# Side-chain replacements in a minibinder against an Arcobacteraceae protein

The target is a dinitrogenase iron-molybdenum cofactor biosynthesis domain-containing protein from Arcobacteraceae.

Target sequence: MITFPVKTNKENAAVSPLFGKAKYFAFYDGANLTVEKNPFDHGSELINWFLKKGVKDIVIKEMGINPYKKLKDTSINIYYAGDARITSNELIEKYNNKDLEVLNEEKMNLIIKNHESSHTHGHEHIH

Starting binder sequence: QEESEEDQIWWLRNYLRRLRRRLRQLRANPGSPANEAAIRAIEIELAEEEEIEAELEAEAAAQ

Every structure and binding outcome here is a prediction drawn from a modelled interface, not a measurement.

## 1. Gln1→Ser

With Gln1→Ser, binding is expected to stay about level with that of the starting design, which remains the reference (the best design so far). Gln1, in the binder's N-terminal loop, makes a backbone hydrogen bond to target Asn66, whereas serine finds no lasting partner. The salt bridge from binder Glu5 to target Lys21 also disappears, suggesting that neither interaction contributes much.

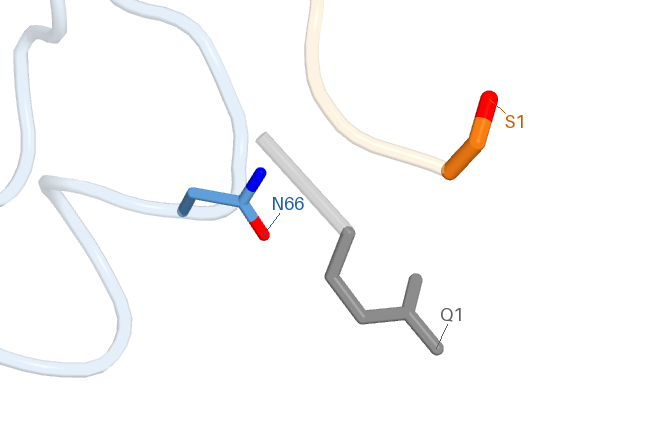
Gln1→Ser near target Asn66, with the old side chain in gray, the new one in orange and the target in blue. These views use one predicted model apiece and draw its polar contacts as dashes; the text goes by what most predictions agree on, which may be fewer bonds.

## 2. Glu3→Phe

The predicted affinity conferred by Glu3→Phe trails far behind that of the reference. In the binder's N-terminal loop, Glu3 hydrogen-bonds to target His115 and rests against His115 and His119. With phenylalanine, the binder cannot be placed reliably. The likely inference is that these histidines favor a carboxylate over a bulky nonpolar ring. Glu3 stays.

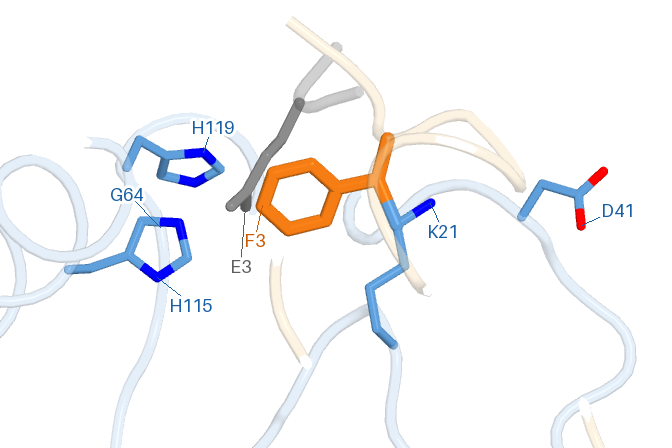
Glu3→Phe with target Lys21, Asp41, Gly64, His115 and His119.

## 3. Tyr15→Gly

Tyr15→Gly, applied to helix 1, is predicted to yield a much looser binder. Tyr15 lies against target Pro17, a favorable pairing of aromatic and proline rings, while the variant's position on the target is uncertain. Glycine both removes the ring and tends to destabilize helices, so either effect could be responsible. Tyrosine is retained.

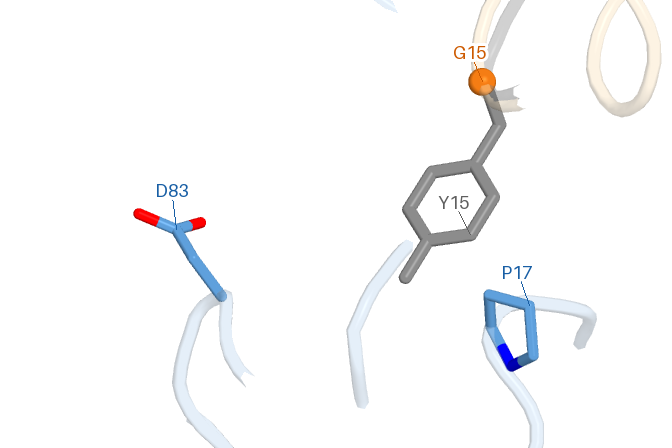
Tyr15→Gly laid onto the reference pose, with target Pro17 and Asp83.

## 4. Trp11→Glu

The modelled interface after Trp11→Glu is less stable, and the reference stands. From binder helix 1, Trp11 contacts target Pro17, Leu18, Glu62 and His115. The variant has no trustworthy docked arrangement, but glutamate would offer little nonpolar surface to Pro17 and Leu18 and could repel Glu62.

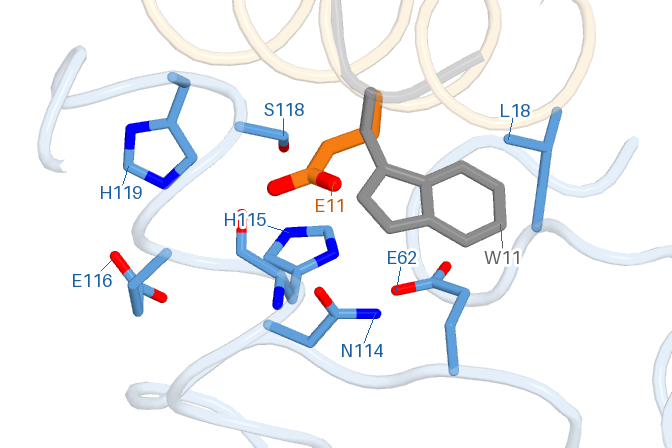
Trp11→Glu laid onto the reference pose, with target residues including Leu18, Glu62 and His115.

## 5. Trp11→Phe

The Trp11→Phe variant's affinity is estimated to be higher than that of the reference. Phenylalanine keeps the contacts with target Leu18, Glu62 and His115 and, in this model, trades Pro17 for Ser118, which binder Trp10 ceases to touch. The site appears to suit an aromatic ring, with the smaller one fitting more comfortably. This variant becomes the reference.

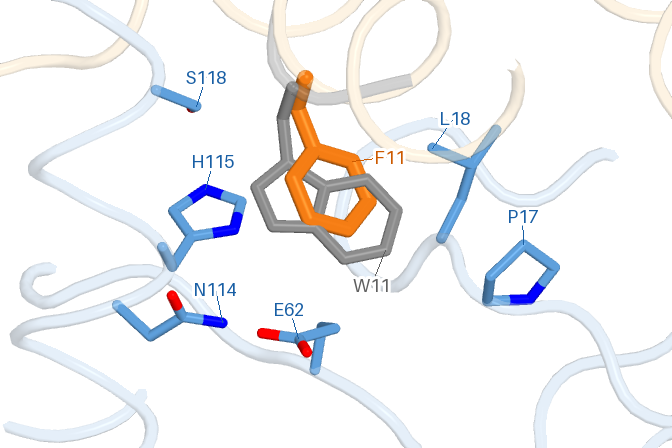
Trp11→Phe among target Pro17, Leu18, Glu62, Asn114, His115 and Ser118.

## 6. Glu2→Ala

The Glu2→Ala variant loses predicted affinity and is set aside. Glu2, in the binder's N-terminal loop, leans against target His42, whereas alanine only grazes target Asn66. Binder Glu3 also loses its hydrogen bond and packing with target His119, although binder Asn14 gains contact with target Ser118. Glu2 may therefore help position the loop as a whole.

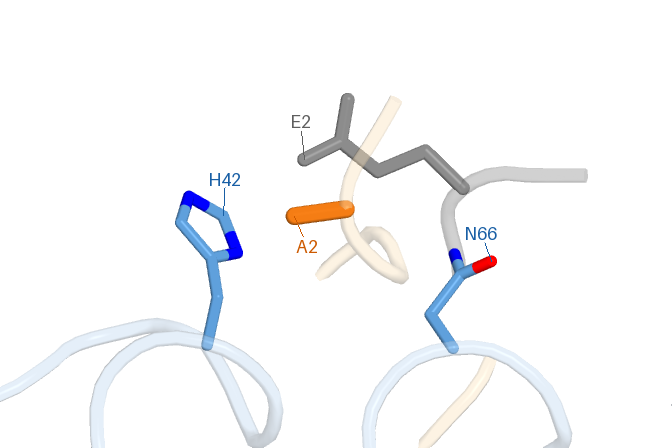
Glu2→Ala with target His42 and Asn66.

## 7. Ile44→Gln

With Ile44→Gln in binder helix 2, binding is expected to decrease relative to the reference. Both side chains lie against target Arg85, so the contacts do not explain the difference. Possibly the compact, branched isoleucine supports the arginine's aliphatic stem better than a long, flexible glutamine does. Ile44 stays.

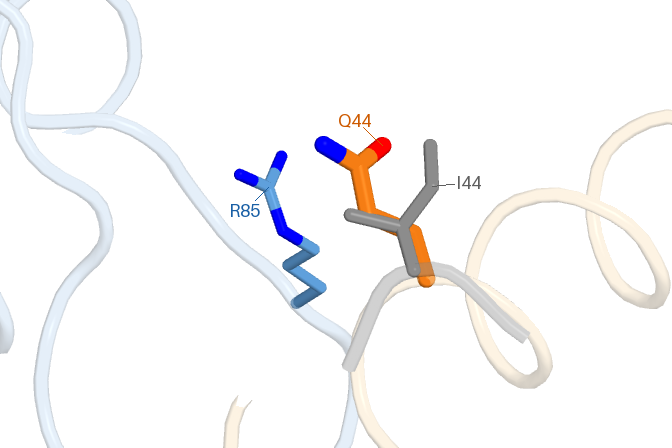
Ile44→Gln beside target Arg85.

## 8. Glu49→Ile

The computed affinity conferred by Glu49→Ile exceeds that of the reference. In binder helix 2, Glu49 touches target Pro17 and Lys7 and forms a salt bridge with the lysine. Isoleucine keeps only Pro17 in this model, and binder Glu5 loses contact with target Lys21. A hydrophobic neighbor for the proline may be worth more than the salt bridge, since partly burying a carboxylate strips it of water and other binder acids lie near Lys7. Ile49 is carried forward.

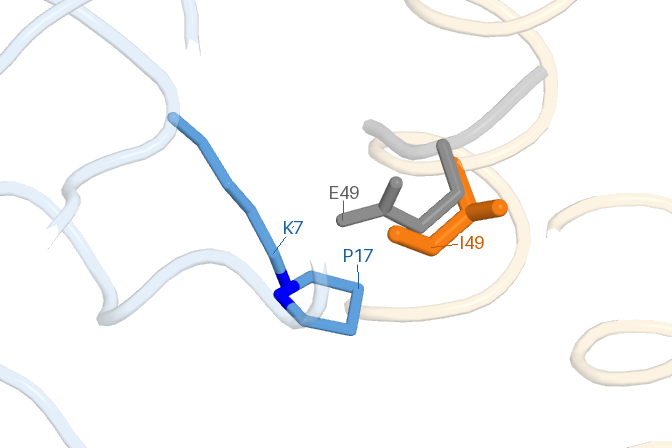
Glu49→Ile with target Lys7 and Pro17.

## 9. Glu51→Ala

Glu51→Ala, applied to helix 2, yields a binder predicted to be roughly equivalent to the reference. Neither residue touches the target consistently, and both suit a helix, which probably accounts for the tolerance. The reference keeps Glu51.

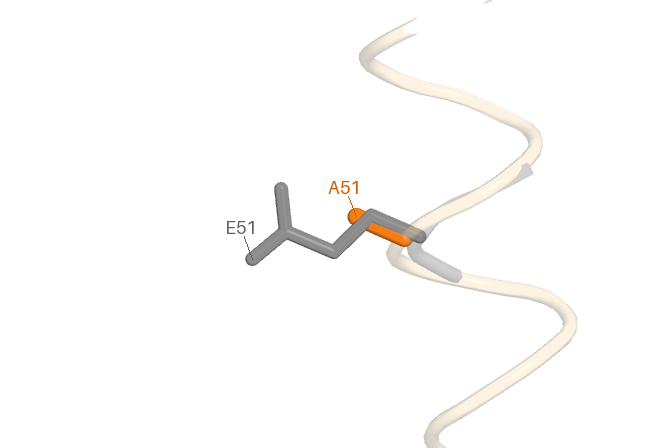
Glu51→Ala, with no target residue near enough to be drawn.

## 10. Phe11→Tyr

After Phe11→Tyr, the interface is predicted to be less stable. Both rings contact target Pro17, Leu18 and Glu62, and tyrosine adds a hydrogen bond to the Pro17 backbone, so the contacts alone do not account for the decline. The new bond may fail to repay the cost of removing water from the hydroxyl and making room for it. Phe11 is retained.

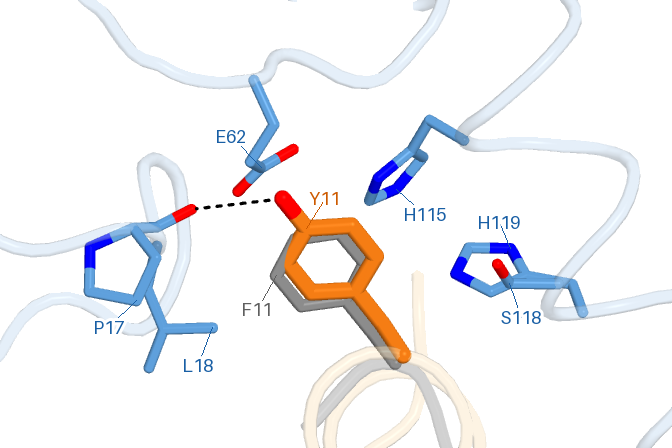
Phe11→Tyr with target residues including Pro17, Leu18 and Glu62.

## 11. Glu55→Val

The Glu55→Val variant's affinity is estimated to be lower than that of the reference, which stands. Glu55, in binder helix 2, only brushes target Lys23, and valine makes no persistent contact. A salt bridge appears between binder Arg18 and target Glu62 without rescuing the variant. The cost may come from valine's poor helix propensity or from losing a long polar side chain near the lysine.

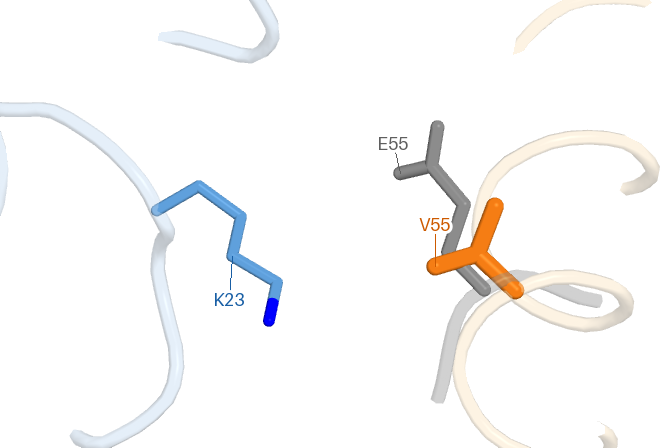
Glu55→Val near target Lys23.

## 12. Asp7→Glu

The Asp7→Glu variant gains predicted affinity and becomes the reference. Either acid, early in binder helix 1, rests against target His119, while binder Glu2 gains a hydrogen bond to the backbone of target Gly43. Glutamate keeps the charge but reaches farther and favors a helix more, which may help seat this end of the binder.

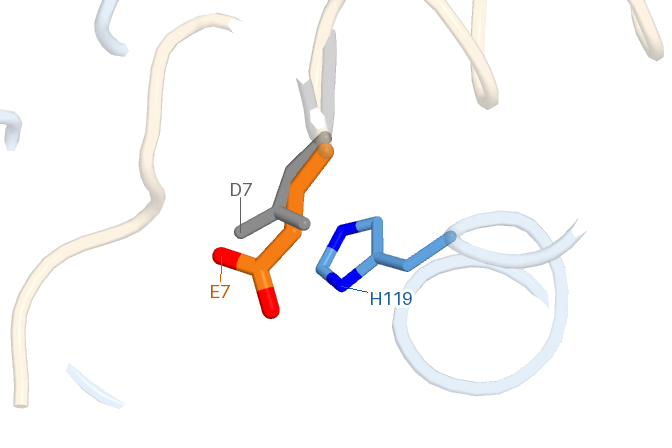
Asp7→Glu beside target His119.

## 13. Glu6→Arg

With Glu6→Arg in binder helix 1, binding is expected to fall sharply. Neither side chain has a regular partner on the target. The only change is that binder Glu3 no longer sits near the like-charged target Glu116, which should if anything help, so the contacts leave this result unexplained. One possibility is that a positive charge near the helix's N terminus opposes the helix dipole. Glu6 stays.

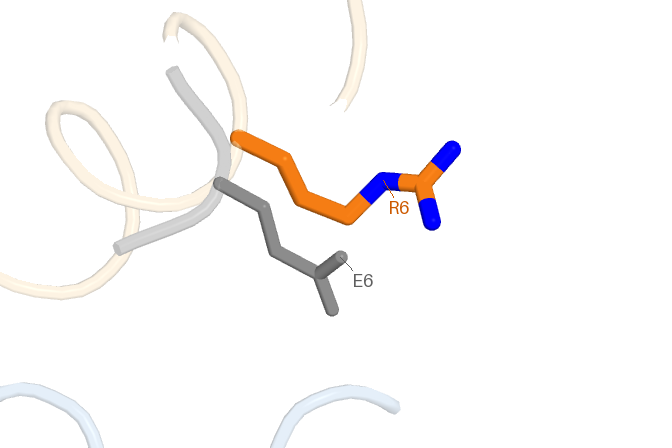
Glu6→Arg, with no target residue close enough to appear.

## 14. Gln25→Arg, Glu45→Asp and Glu55→Gln

The predicted affinity conferred by Gln25→Arg, Glu45→Asp and Glu55→Gln together exceeds that of the reference. Binder position 25, in helix 1, has no lasting target contact before or after. In helix 2, Asp45 preserves the salt bridge to target Lys7 and the contact with target Arg85, while Gln55 skims target Lys23 as glutamate does. These unchanged contacts offer no explanation, and no single replacement can be credited. All three enter the reference.

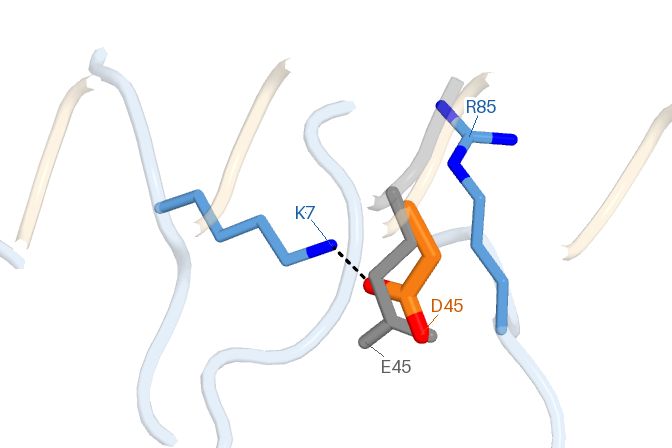
Glu45→Asp with target Lys7 and Arg85.

## 15. Glu2→His

Glu2→His, applied to the N-terminal loop, is predicted to yield a looser binder. Glu2 lies against target His42 and hydrogen-bonds to Ser44 and the Gly43 backbone, whereas histidine makes only glancing contact with target Asn66. Binder Asn14 also loses its hydrogen bond to the target Thr120 backbone, and binder Arg18 its salt bridge to target Glu62. Together with the alanine result, this suggests that a carboxylate suits the start of the target helix at Gly43. Glu2 is kept.

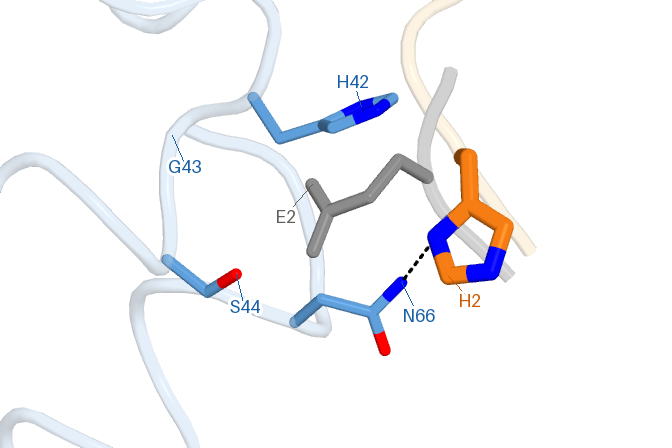
Glu2→His with target His42, Gly43, Ser44 and Asn66.

## 16. Glu7→Leu

The modelled interface after Glu7→Leu is much less stable. Leucine still touches target His119, but binder Trp10 loses contact with that histidine, and binder Glu3 loses its hydrogen bond to it while moving away from target Glu116. An acid at position 7, preferably the longer one, seems to organize its neighbors around His119 as leucine cannot. The reference is unchanged.

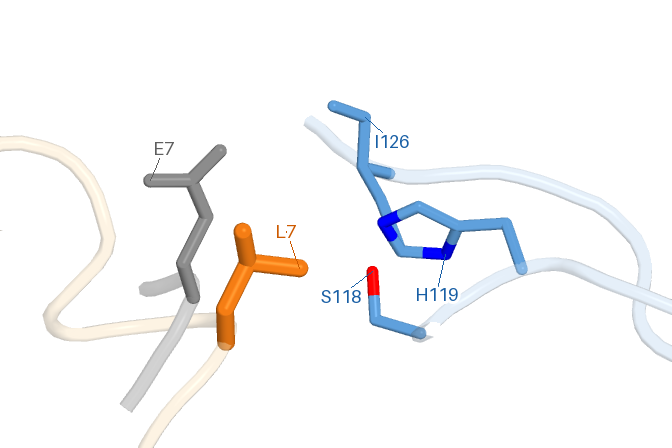
Glu7→Leu with target Ser118, His119 and Ile126.

## 17. Ile44→Thr

The Ile44→Thr variant's affinity is estimated to be close to that of the reference, which keeps isoleucine. Threonine maintains the helix 2 contact with target Arg85. Like isoleucine, and unlike glutamine, it branches at the β-carbon, so compact shape may matter more here than strict hydrophobicity.

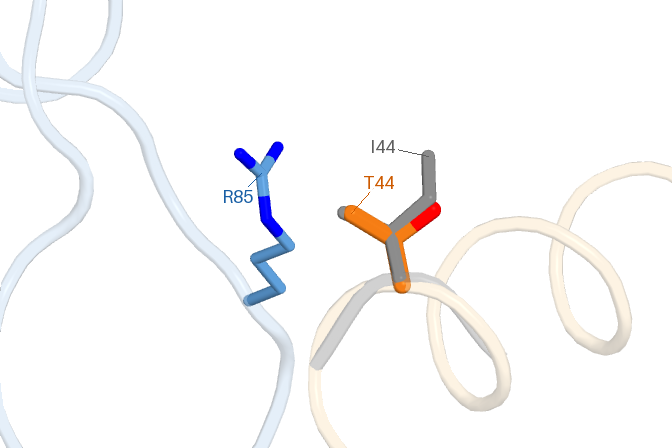
Ile44→Thr beside target Arg85.

## 18. Glu3→Tyr, Gln8→His and Arg17→Leu

The variant combining Glu3→Tyr, Gln8→His and Arg17→Leu loses a great deal of predicted affinity and is not adopted. In the binder's loop, Tyr3 lies against target Gly64, His115 and Glu116 but lacks glutamate's hydrogen bonds to His115 and His119. In binder helix 1, His8 keeps the contact with target Lys21, while Leu17 gives up arginine's faint contact with target Gly122 and His123.

Elsewhere, binder Glu5, Phe11 and Tyr15 gain interactions with target Lys21, Ser118 and Asp83, respectively, while binder Asn14 and Arg18 lose theirs with target Thr120 and Glu62. The outcome echoes Glu3→Phe, but the three replacements cannot be judged separately.

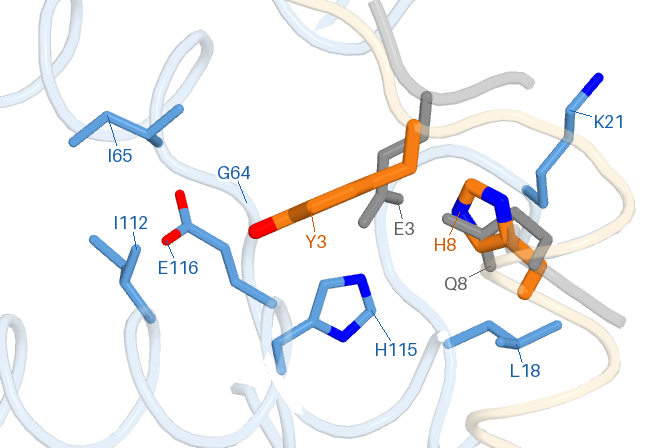
Glu3→Tyr and Gln8→His with target residues including Lys21, Gly64, His115 and Glu116.

## What the target wants from a binder

The best design is variant 14, predicted to bind far better than the starting design through a confidently modelled interface. It carries Asp7→Glu, Trp11→Phe, Gln25→Arg, Glu45→Asp, Glu49→Ile and Glu55→Gln.

Final binder sequence: QEESEEEQIWFLRNYLRRLRRRLRRLRANPGSPANEAAIRAIEIDLAEIEEIEAQLEAEAAAQ

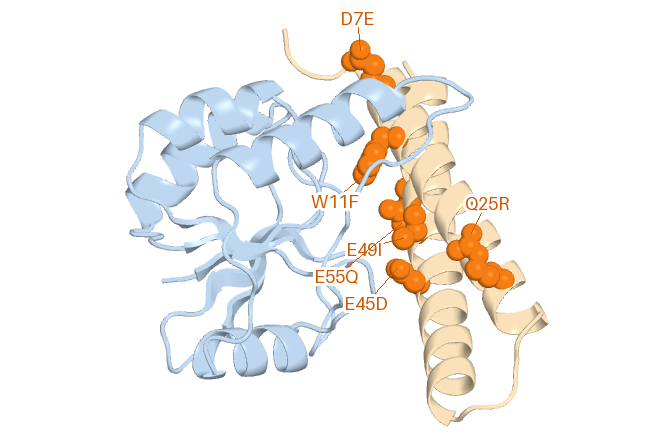
The final complex, with the target in pale blue, the binder in pale orange and side chains that differ from the start as orange spheres.

The predictions favor a nonpolar center over target Pro17 and Leu18. The binder supplies it with phenylalanine at position 11, preferred to tryptophan, tyrosine or glutamate, along with Tyr15 and Ile49. Near the binder's N terminus, they favor glutamates: Glu2 for target His42 to Ser44, Glu3 for target His115 and His119, and Glu7 for His119. In binder helix 2, the acids at positions 45 and 48 face target Lys7 and Arg85, although removing their charge is untested, and position 44 does best with a β-branched residue.

The predictions disfavor alanine or histidine at binder position 2, an aromatic ring at 3, leucine at 7, glycine at 15, glutamine at 44 and valine at 55. Positions 1 and 51 tolerate the small residues tried, but Glu6→Arg warns against assuming that a residue without target contacts is free to change. Nor is a polar bond always worth having: beside target Pro17, the models prefer Phe11 and Ile49 to side chains that offer a hydrogen bond or a salt bridge.